The target was the bacterial DNA-binding protein HU.

Target sequence: MAEEKEKAKTKTKADVIDQIAERTGVMRRDVEICFETLIDLITETLVNRDRIEIRGLGVFKTKKRRERIARHPKTGAKVHVPERYVPAFKPSKILKEKVEKR

Starting minibinder sequence: SPNFPFFQPLTPEEKREVRRAGRRLKRKIERILREGGDLSPRKRRLYRQGLRLLERYKGDPKPLALMVTMFSIIVAIFQAL

A model of the two together, with the target as the first chain:
């Protein structure tokens, strides 16, 4: 009889910042500055079609998506979806192994 | 739960290495500010903020380790852009 009642909880940015500040002794405002700056820089890097590797976490990059024809979910009408770039994340081997071993 | 590296106690050698890395990063940022005549106001402000944070925690290796790691990444990204 397995209890599967725990649902995955979503930790917000604020929750992560609070936890980092508590665990490291860094002031919350200082953690927030660093965290927000890092997010902004990752975004800017991907907008420029560059990639960022963060050791132990993974690689943030862009992927090219092929042109295709799709259906509008409300109307069923054909929608031309052009070739485009989307953000992607490739987990590091270290991260994958840690998640698998839980 | 998984543990991040910054949430564990530092050995005496790690404390020394963190302090040394902090001094190196501070000097690198100071050089960038001195030699970067065309830095945007946003970049200049952020670099100065990094110096202030490195100074604030220079006596505490554990929070300093977080600051050094975060700002090393931030500086590396800025210089690649």
């Amino acid at each position: 009889m397995a209890e599967e009642k725990e649902k995955a909880k979503t930790k917000t940015k604020a929750d992560v910042i609070d936890q980092i500040a508590e665990r490291t002794g860094v002031m919350r405002r200082d953690v927030e500055i660093c965290f927000e700056t890092l997010i902004d820089l990752i975004t800017e890097t991907l907008v420029n079609r560059d990639r960022i590797e963060i050791r132990g976490l993974g690689v943030f990059k862009t992927k090219k998506r092929r042109e295709r024809i799709a259906r509008h979910p409300k109307t069923g009408a054909k929608v031309h979806v052009p070739e485009r770039y989307v953000p992607a994340f490739k987990p590091s081997k270290i991260l994958k192994e840690k998640v698998e071993k839980r | 739960s998984p543990n991040f590296p910054f949430f564990q106690p530092l050995t005496p050698e790690e404390k020394r290495e963190v302090r040394r890395a902090g001094r190196r990063l501070k000097r690198k940022i100071e050089r960038i500010l001195r030699e970067g005549g065309d830095l945007s106001p946003r970049k200049r402000r952020l670099y100065r903020q990094g110096l202030r944070l490195l100074e604030r925690y220079k006596g505490d290796p554990k929070p300093l380790a977080l600051m050094v790691t975060m700002f090393s990444i931030i500086v590396a990204i800025f210089q690649a852009l």

All structures and effects on binding described here came from computation, and none was measured in an experiment.

The first variant carried the mutation Q49→R in helix 2 of the binder, where glutamine rested against I33 of the target. The predicted effect was neutral, and the starting design remained the parent sequence. Arginine lay against I33 as well, which suggests that the aliphatic stem of either side chain could supply this contact and that the charge added little.

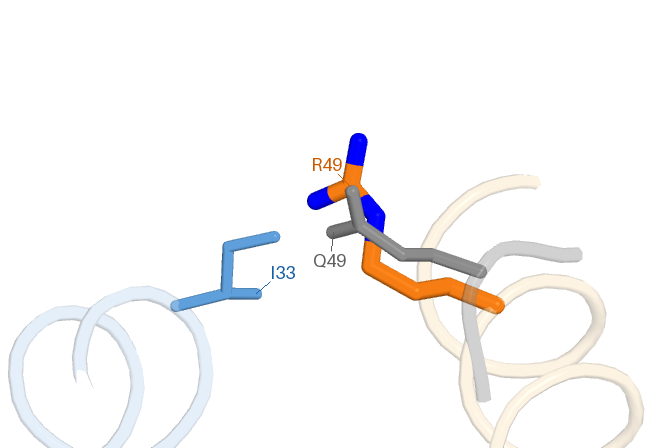
Q49→R beside target I33, with the old side chain in gray, the new one in orange and the target residue in blue. These views use one predicted model apiece and draw its polar contacts as dashes; only those that persist from model to model count as bonds in the text.

The next variant combined F7→E and I77→L. In the binder's N-terminal loop, F7 lay against target R23 and T24, while I77 in helix 3 met target L41 and I52. Together the mutations were expected to hurt, and neither was kept. The binder could no longer be placed reliably on the target. Trading an aromatic ring for a carboxylate may have removed useful packing, but the altered shape at position 77 could also have contributed.

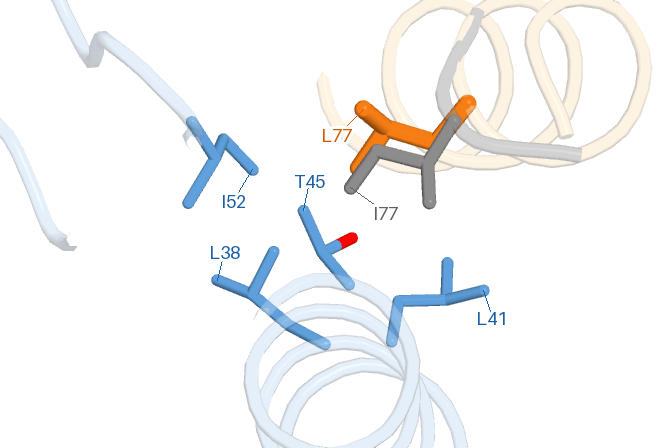
I77→L with target L38, L41, T45 and I52.

The mutation F6→V shortened a residue of the same loop that only grazed target T24. Its predicted effect was strongly positive, and this variant became the parent sequence. Valine made equally slight contact with T24, so the contacts did not explain the gain. One possibility is that a smaller side chain let the loop settle more favorably.

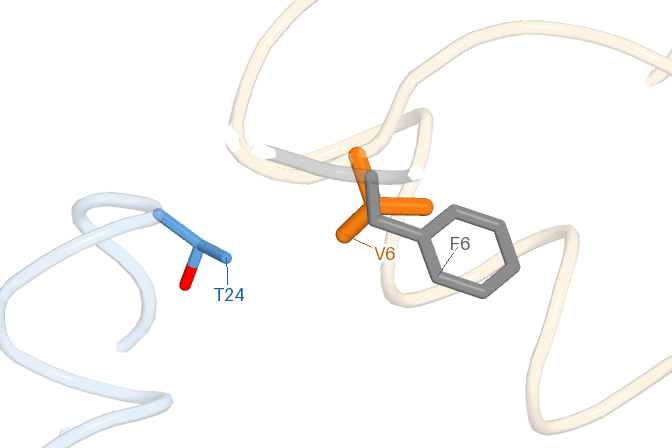
F6→V near target T24.

In binder helix 3, K62→S replaced a lysine that formed a hydrogen bond to the backbone of target R23. This was expected to hurt considerably, and lysine was retained. Serine made no consistent contact with the target. It was probably too short to reach the end of the target helix, where exposed backbone carbonyls can accept hydrogen bonds from a long, positively charged side chain.

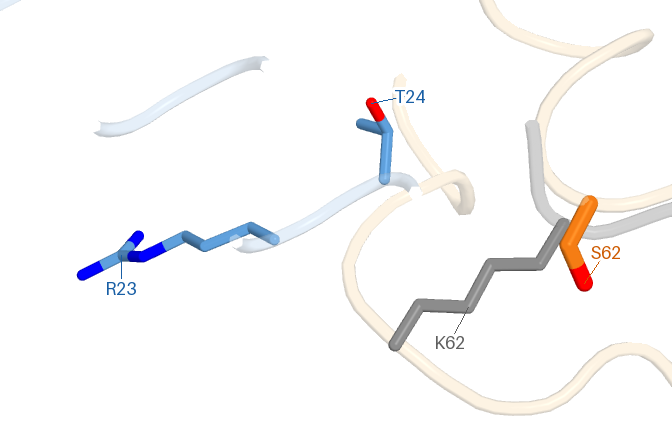
K62→S with target R23 and T24.

Y57→H and I77→Q were then introduced together. From binder helix 2, Y57 lay against target V26 and D30 and hydrogen-bonded to both D30 and the backbone of M27; binder I77 contacted target L41 and I52. The predicted effect was strongly negative, so the parent sequence stood. No dependable binding arrangement emerged. Histidine lacks the reach of the tyrosine hydroxyl, and glutamine would bring a polar amide to a nonpolar patch, so either mutation or both could have been responsible.

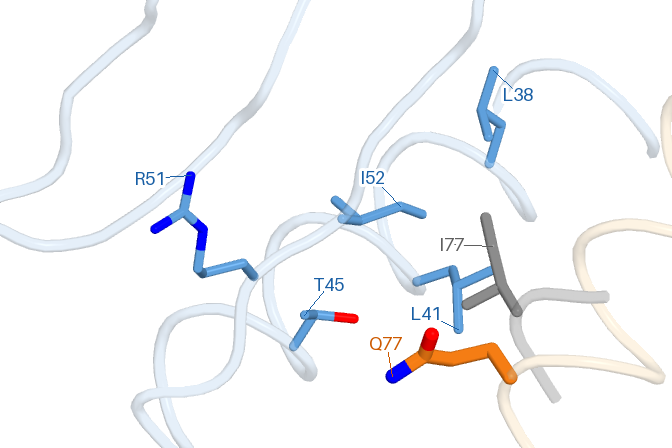
I77→Q among target L38, L41, T45, R51 and I52.

M67→E placed an acid in binder helix 3, where methionine had nestled against target V26 and C34. The mutation was expected to hurt badly and was discarded. The model gave no trustworthy placement of the binder from which to read new contacts. A likely cause was the cost of burying a carboxylate against nonpolar side chains, perhaps compounded by the nearby target D30.

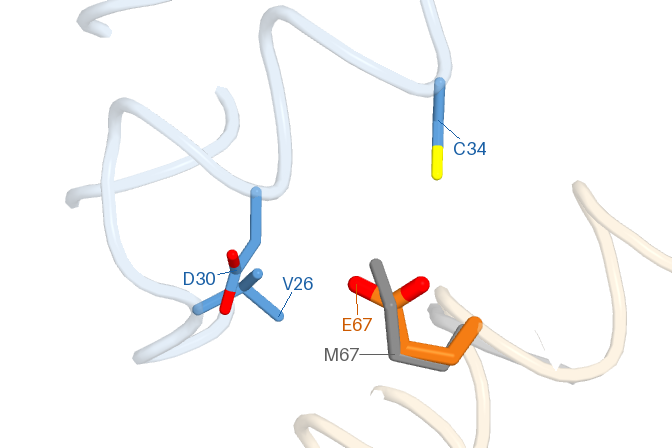
M67→E with target V26, D30 and C34.

Another variant changed only the binder isoleucine adjoining target L41 and I52, through I77→D. A large negative effect was predicted, and isoleucine stayed. Aspartate merely brushed target L41, T45 and I52, and binder F78 lost its packing against L41. Binder R42 gained a salt bridge to target D40 and binder M70 a contact with target L38, but these evidently did not compensate. This hydrophobic patch seemed poorly suited to a short, charged side chain.

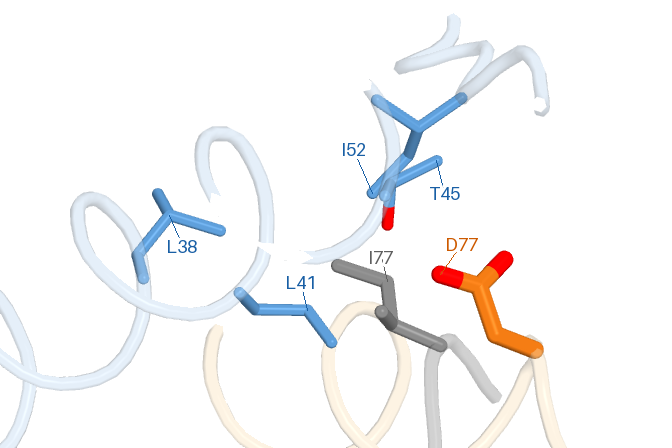
I77→D facing target L38, L41, T45 and I52.

L53→V altered a leucine in binder helix 2 that leaned on target D30. The predicted effect was strongly negative, and the mutation was not carried forward. Valine still touched D30, and binder R56 gained a contact with target M27, so the contacts offered no clear explanation. Valine is shorter than leucine and branches at the β-carbon, which may have loosened the fit or made the helix less favorable.

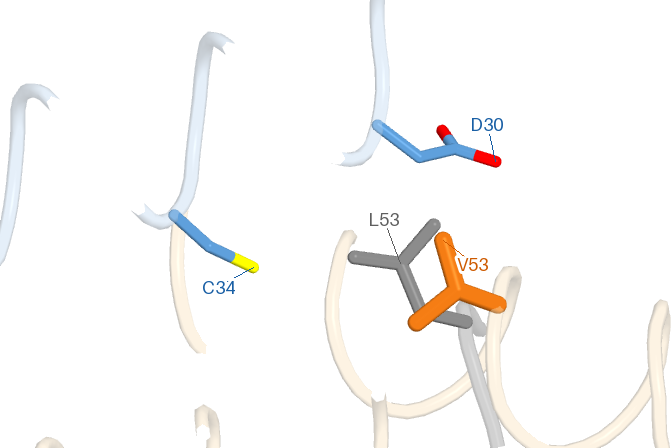
L53→V with target D30 and C34.

P63→Q was paired with L81→Q. In binder helix 3, P63 sat against target V26, while the C-terminal L81 lay on target E44 and T45. The pair was expected neither to help nor to hurt, leaving the parent sequence as it was. Binder Q63 contacted target G25 and V26 and hydrogen-bonded to the G25 backbone, whereas Q81 only skimmed the leucine's former partners. Binder I73 also came against target I54. Gains and losses may have cancelled, or both positions may simply have been tolerant.

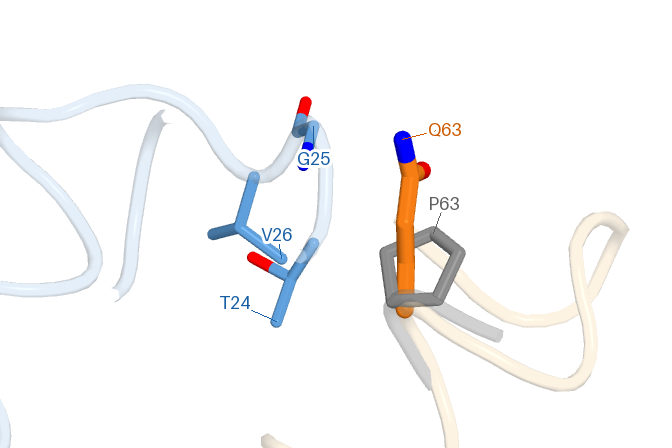
P63→Q beside target T24, G25 and V26.

Two mutations in binder helix 3 followed, F71→I and I73→L. F71 had rested on target C34, and I73 had scarcely reached target L38. Their joint predicted effect was positive, and both entered the parent sequence. Binder L73 now packed against target L38 and I54, while I71 kept only a marginal contact with target C34. A closer fit of leucine to the hydrophobic surface between the target's helix and strand is a plausible reason, although neither mutation was examined alone.

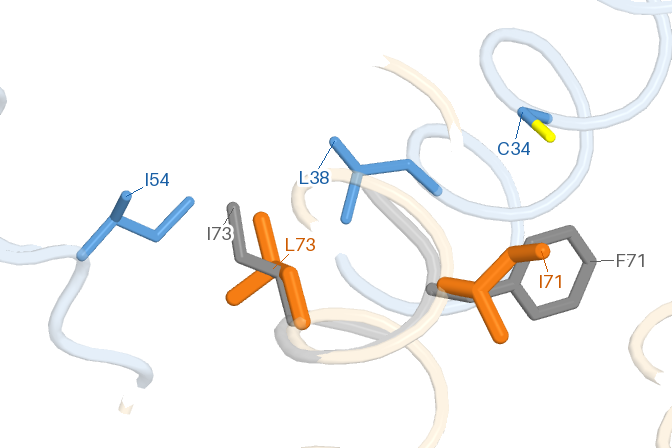
I73→L and F71→I with target C34, L38 and I54.

Further along binder helix 3, F78→A removed an aromatic ring that lay on target L41. The mutation was expected to help and was adopted into the parent sequence. Alanine hardly touched L41, but binder L46 now reached that residue, and binder L81 gained packing against target E44. The bulky, rigid ring may have kept neighboring parts of the binder from settling onto the target helix.

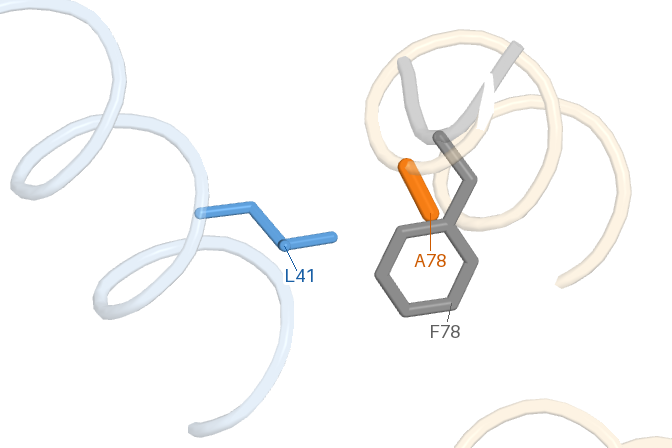
F78→A next to target L41.

P63→S exchanged the binder proline adjoining target V26 for a small polar residue. Essentially no effect was predicted, and proline was kept. Serine gave up the V26 contact and formed a hydrogen bond to the backbone of target T24. As with the earlier glutamine, a polar residue seemed acceptable here, perhaps because the target backbone offered it a partner.

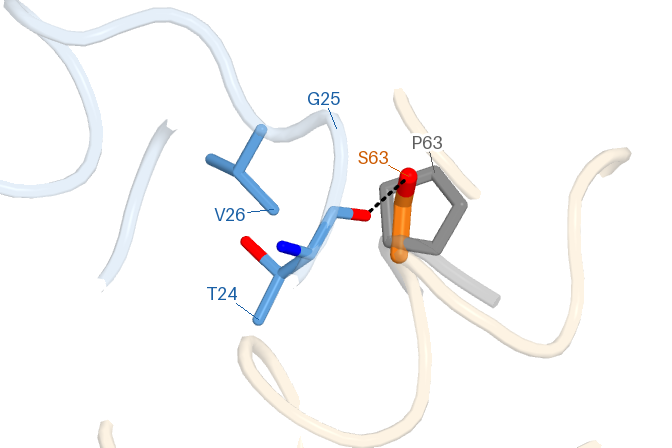
P63→S with target T24, G25 and V26.

The next variant carried K62→F and L66→P, both in binder helix 3. In the parent sequence at this stage, K62 lay against target T24, and L66 spanned target I20, T24 and V26. The predicted effect was negative, and both mutations were dropped. Each new residue contacted only T24; in addition, binder F7 lost target I20 and binder I74 lost target L38. Proline offers less nonpolar surface and lacks the amide hydrogen needed for helical bonding, so it may have disturbed the helix, though a cost from losing the lysine could not be excluded.

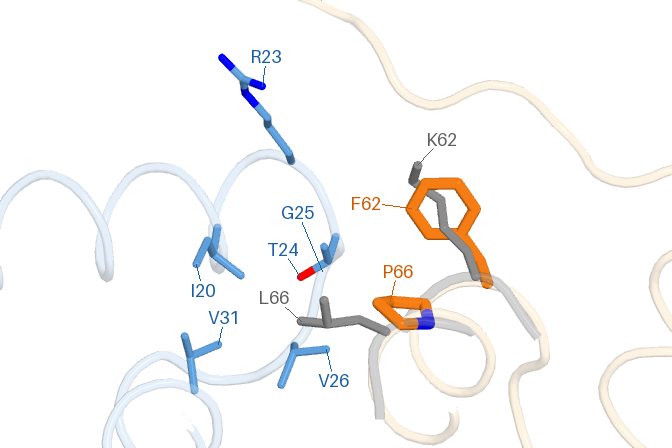
L66→P and K62→F with target I20, R23, T24, G25, V26 and V31.

R42→H changed an arginine in binder helix 2 that by then made only glancing contact with target D40 and E44. With a neutral predicted effect, the variant did not displace the parent sequence. Histidine had no persistent partner on the target, suggesting that the arginine's loose approach to these acids contributed little in this background.

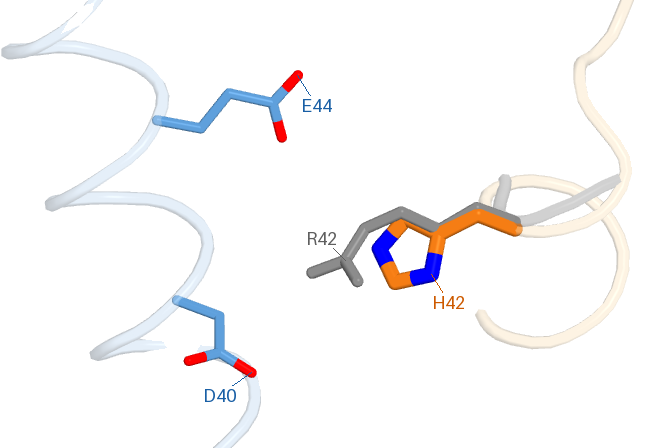
R42→H near target D40 and E44.

L53→K put a positive charge in place of the binder leucine that rested on target D30. Predicted binding was about the same, and leucine remained. Lysine formed a salt bridge with D30 and lay along target D30, I33 and C34, while binder M70 gained target F35. However, binder Q49 and R56 lost their packing against target I33 and D30, respectively, which may have offset the gains. Unlike valine, both lysine and leucine extend well out from the backbone and suit a helix, and this may have mattered more than charge.

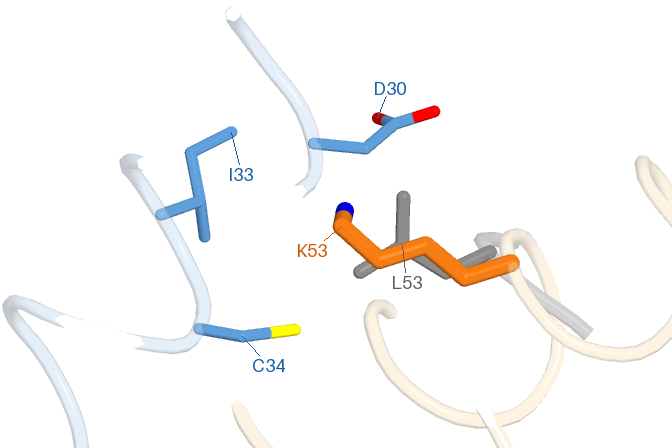
L53→K with target D30, I33 and C34.

A78→L enlarged the binder alanine that lay just within reach of target L41. It was expected to make little difference and was not retained. Leucine made a fuller contact with L41, while binder L46 lost its own, so one contact apparently substituted for the other. Since leucine was tolerated, the disadvantage of phenylalanine here probably lay in the size or shape of its ring more than in the missing L46 contact.

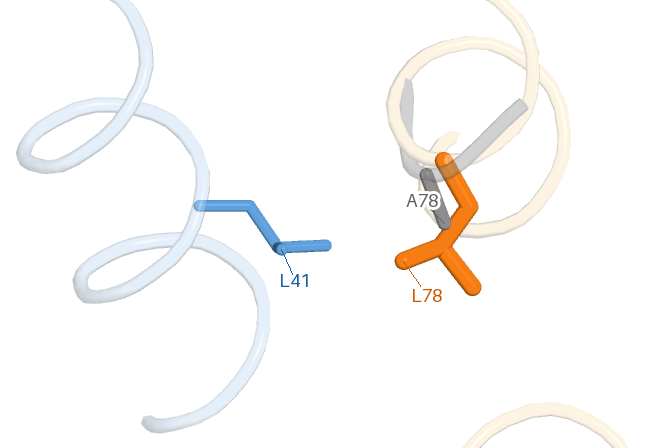
A78→L beside target L41.

At the binder's C-terminus, L81→T replaced the leucine lying on target E44 and T45. The predicted effect was neither positive nor negative, and the parent sequence was unchanged. Threonine kept only a faint contact with T45. Packing by this terminal residue therefore seemed dispensable, in keeping with the earlier variant that had glutamine here.

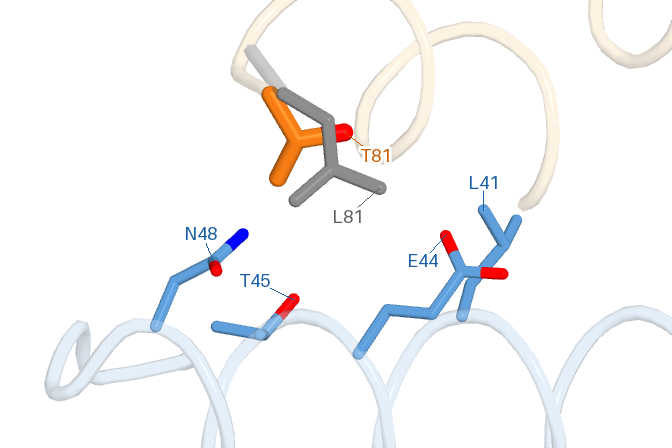
L81→T with target L41, E44, T45 and N48.

S1→W was combined with M67→R. The binder's N-terminal serine only brushed target R55, whereas M67 sat against target V26 and C34. This variant was expected to hurt severely and was set aside. Its position on the target could not be modelled with confidence. Tryptophan may have played a part, but the result agreed with that of M67→E in suggesting that the methionine's site accommodated charge poorly.

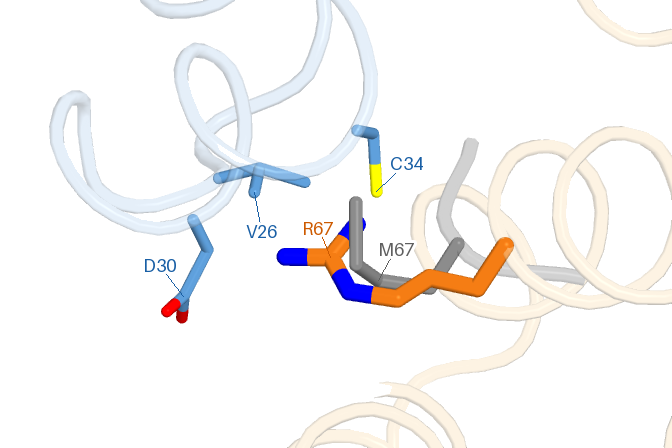
M67→R with target V26, D30 and C34.

G59→D added an acidic side chain to the loop between binder helices 2 and 3, where glycine had no regular contact with the target. No appreciable effect was predicted, and glycine was retained. Aspartate likewise found no lasting partner, so the loop presumably accepted it without disturbing the interface.

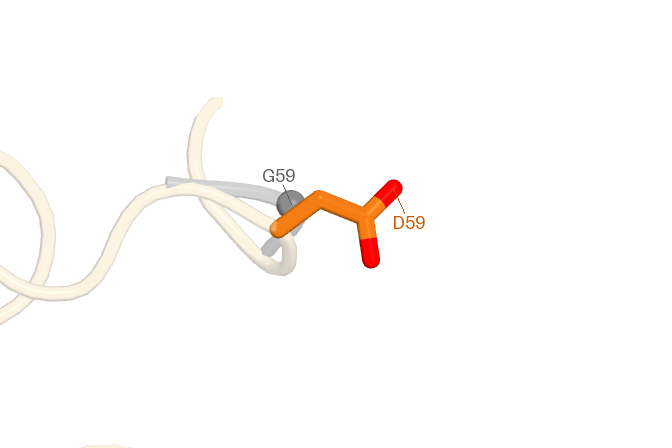
G59→D in the binder loop, with no target residue near enough to be shown.

The best design overall carried F6→V, F71→I, I73→L and F78→A. Relative to the starting design, their combined predicted effect was strongly positive, and the interface was modelled with confidence.

Final sequence: SPNFPVFQPLTPEEKREVRRAGRRLKRKIERILREGGDLSPRKRRLYRQGLRLLERYKGDPKPLALMVTMISLIVAIAQAL

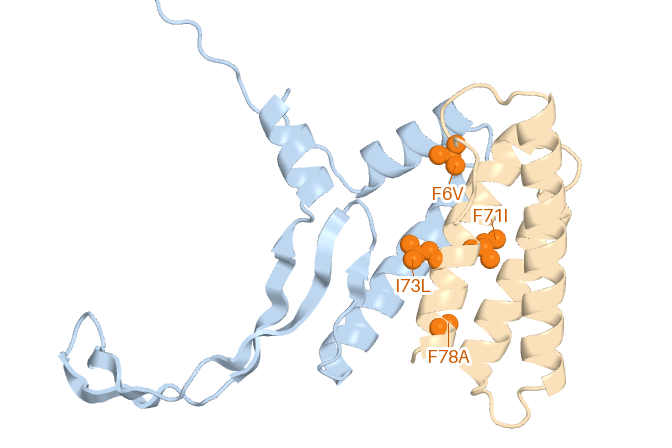
The final complex, with the target in pale blue, the binder in pale orange and the side chains that differ from the start as orange spheres.

Taken together, the predictions favored a binder that laid a largely nonpolar helix across HU. In helix 3, L66 covered target I20, T24 and V26; M67 and M70 met target C34; and L73, I74 and I77 covered the patch formed by target L38, L41, I52 and I54. Single mutations supported hydrophobic side chains most directly at binder positions 67 and 77. Isoleucine at 71 and leucine at 73 were favored as a pair, while phenylalanine fared worse than valine at position 6 and than alanine at 78, where leucine also served.

Around this core, the predictions favored a long side chain without β-branching, leucine or lysine, at binder position 53, and lysine over serine at 62. Binder Y57 supplied hydrogen bonds to target M27 and D30, and binder F7 covered target I20, R23 and T24, although each was changed only alongside another residue. Binder R56, which formed a salt bridge with target D30, was never varied. Positions 42, 49, 59, 63 and 81 of the binder tolerated the replacements tried, and new hydrogen bonds or salt bridges did not by themselves ensure a predicted gain. The changes to avoid were charge at 67, an acid at 77, short side chains at 53 and 62 and, less certainly, proline at 66.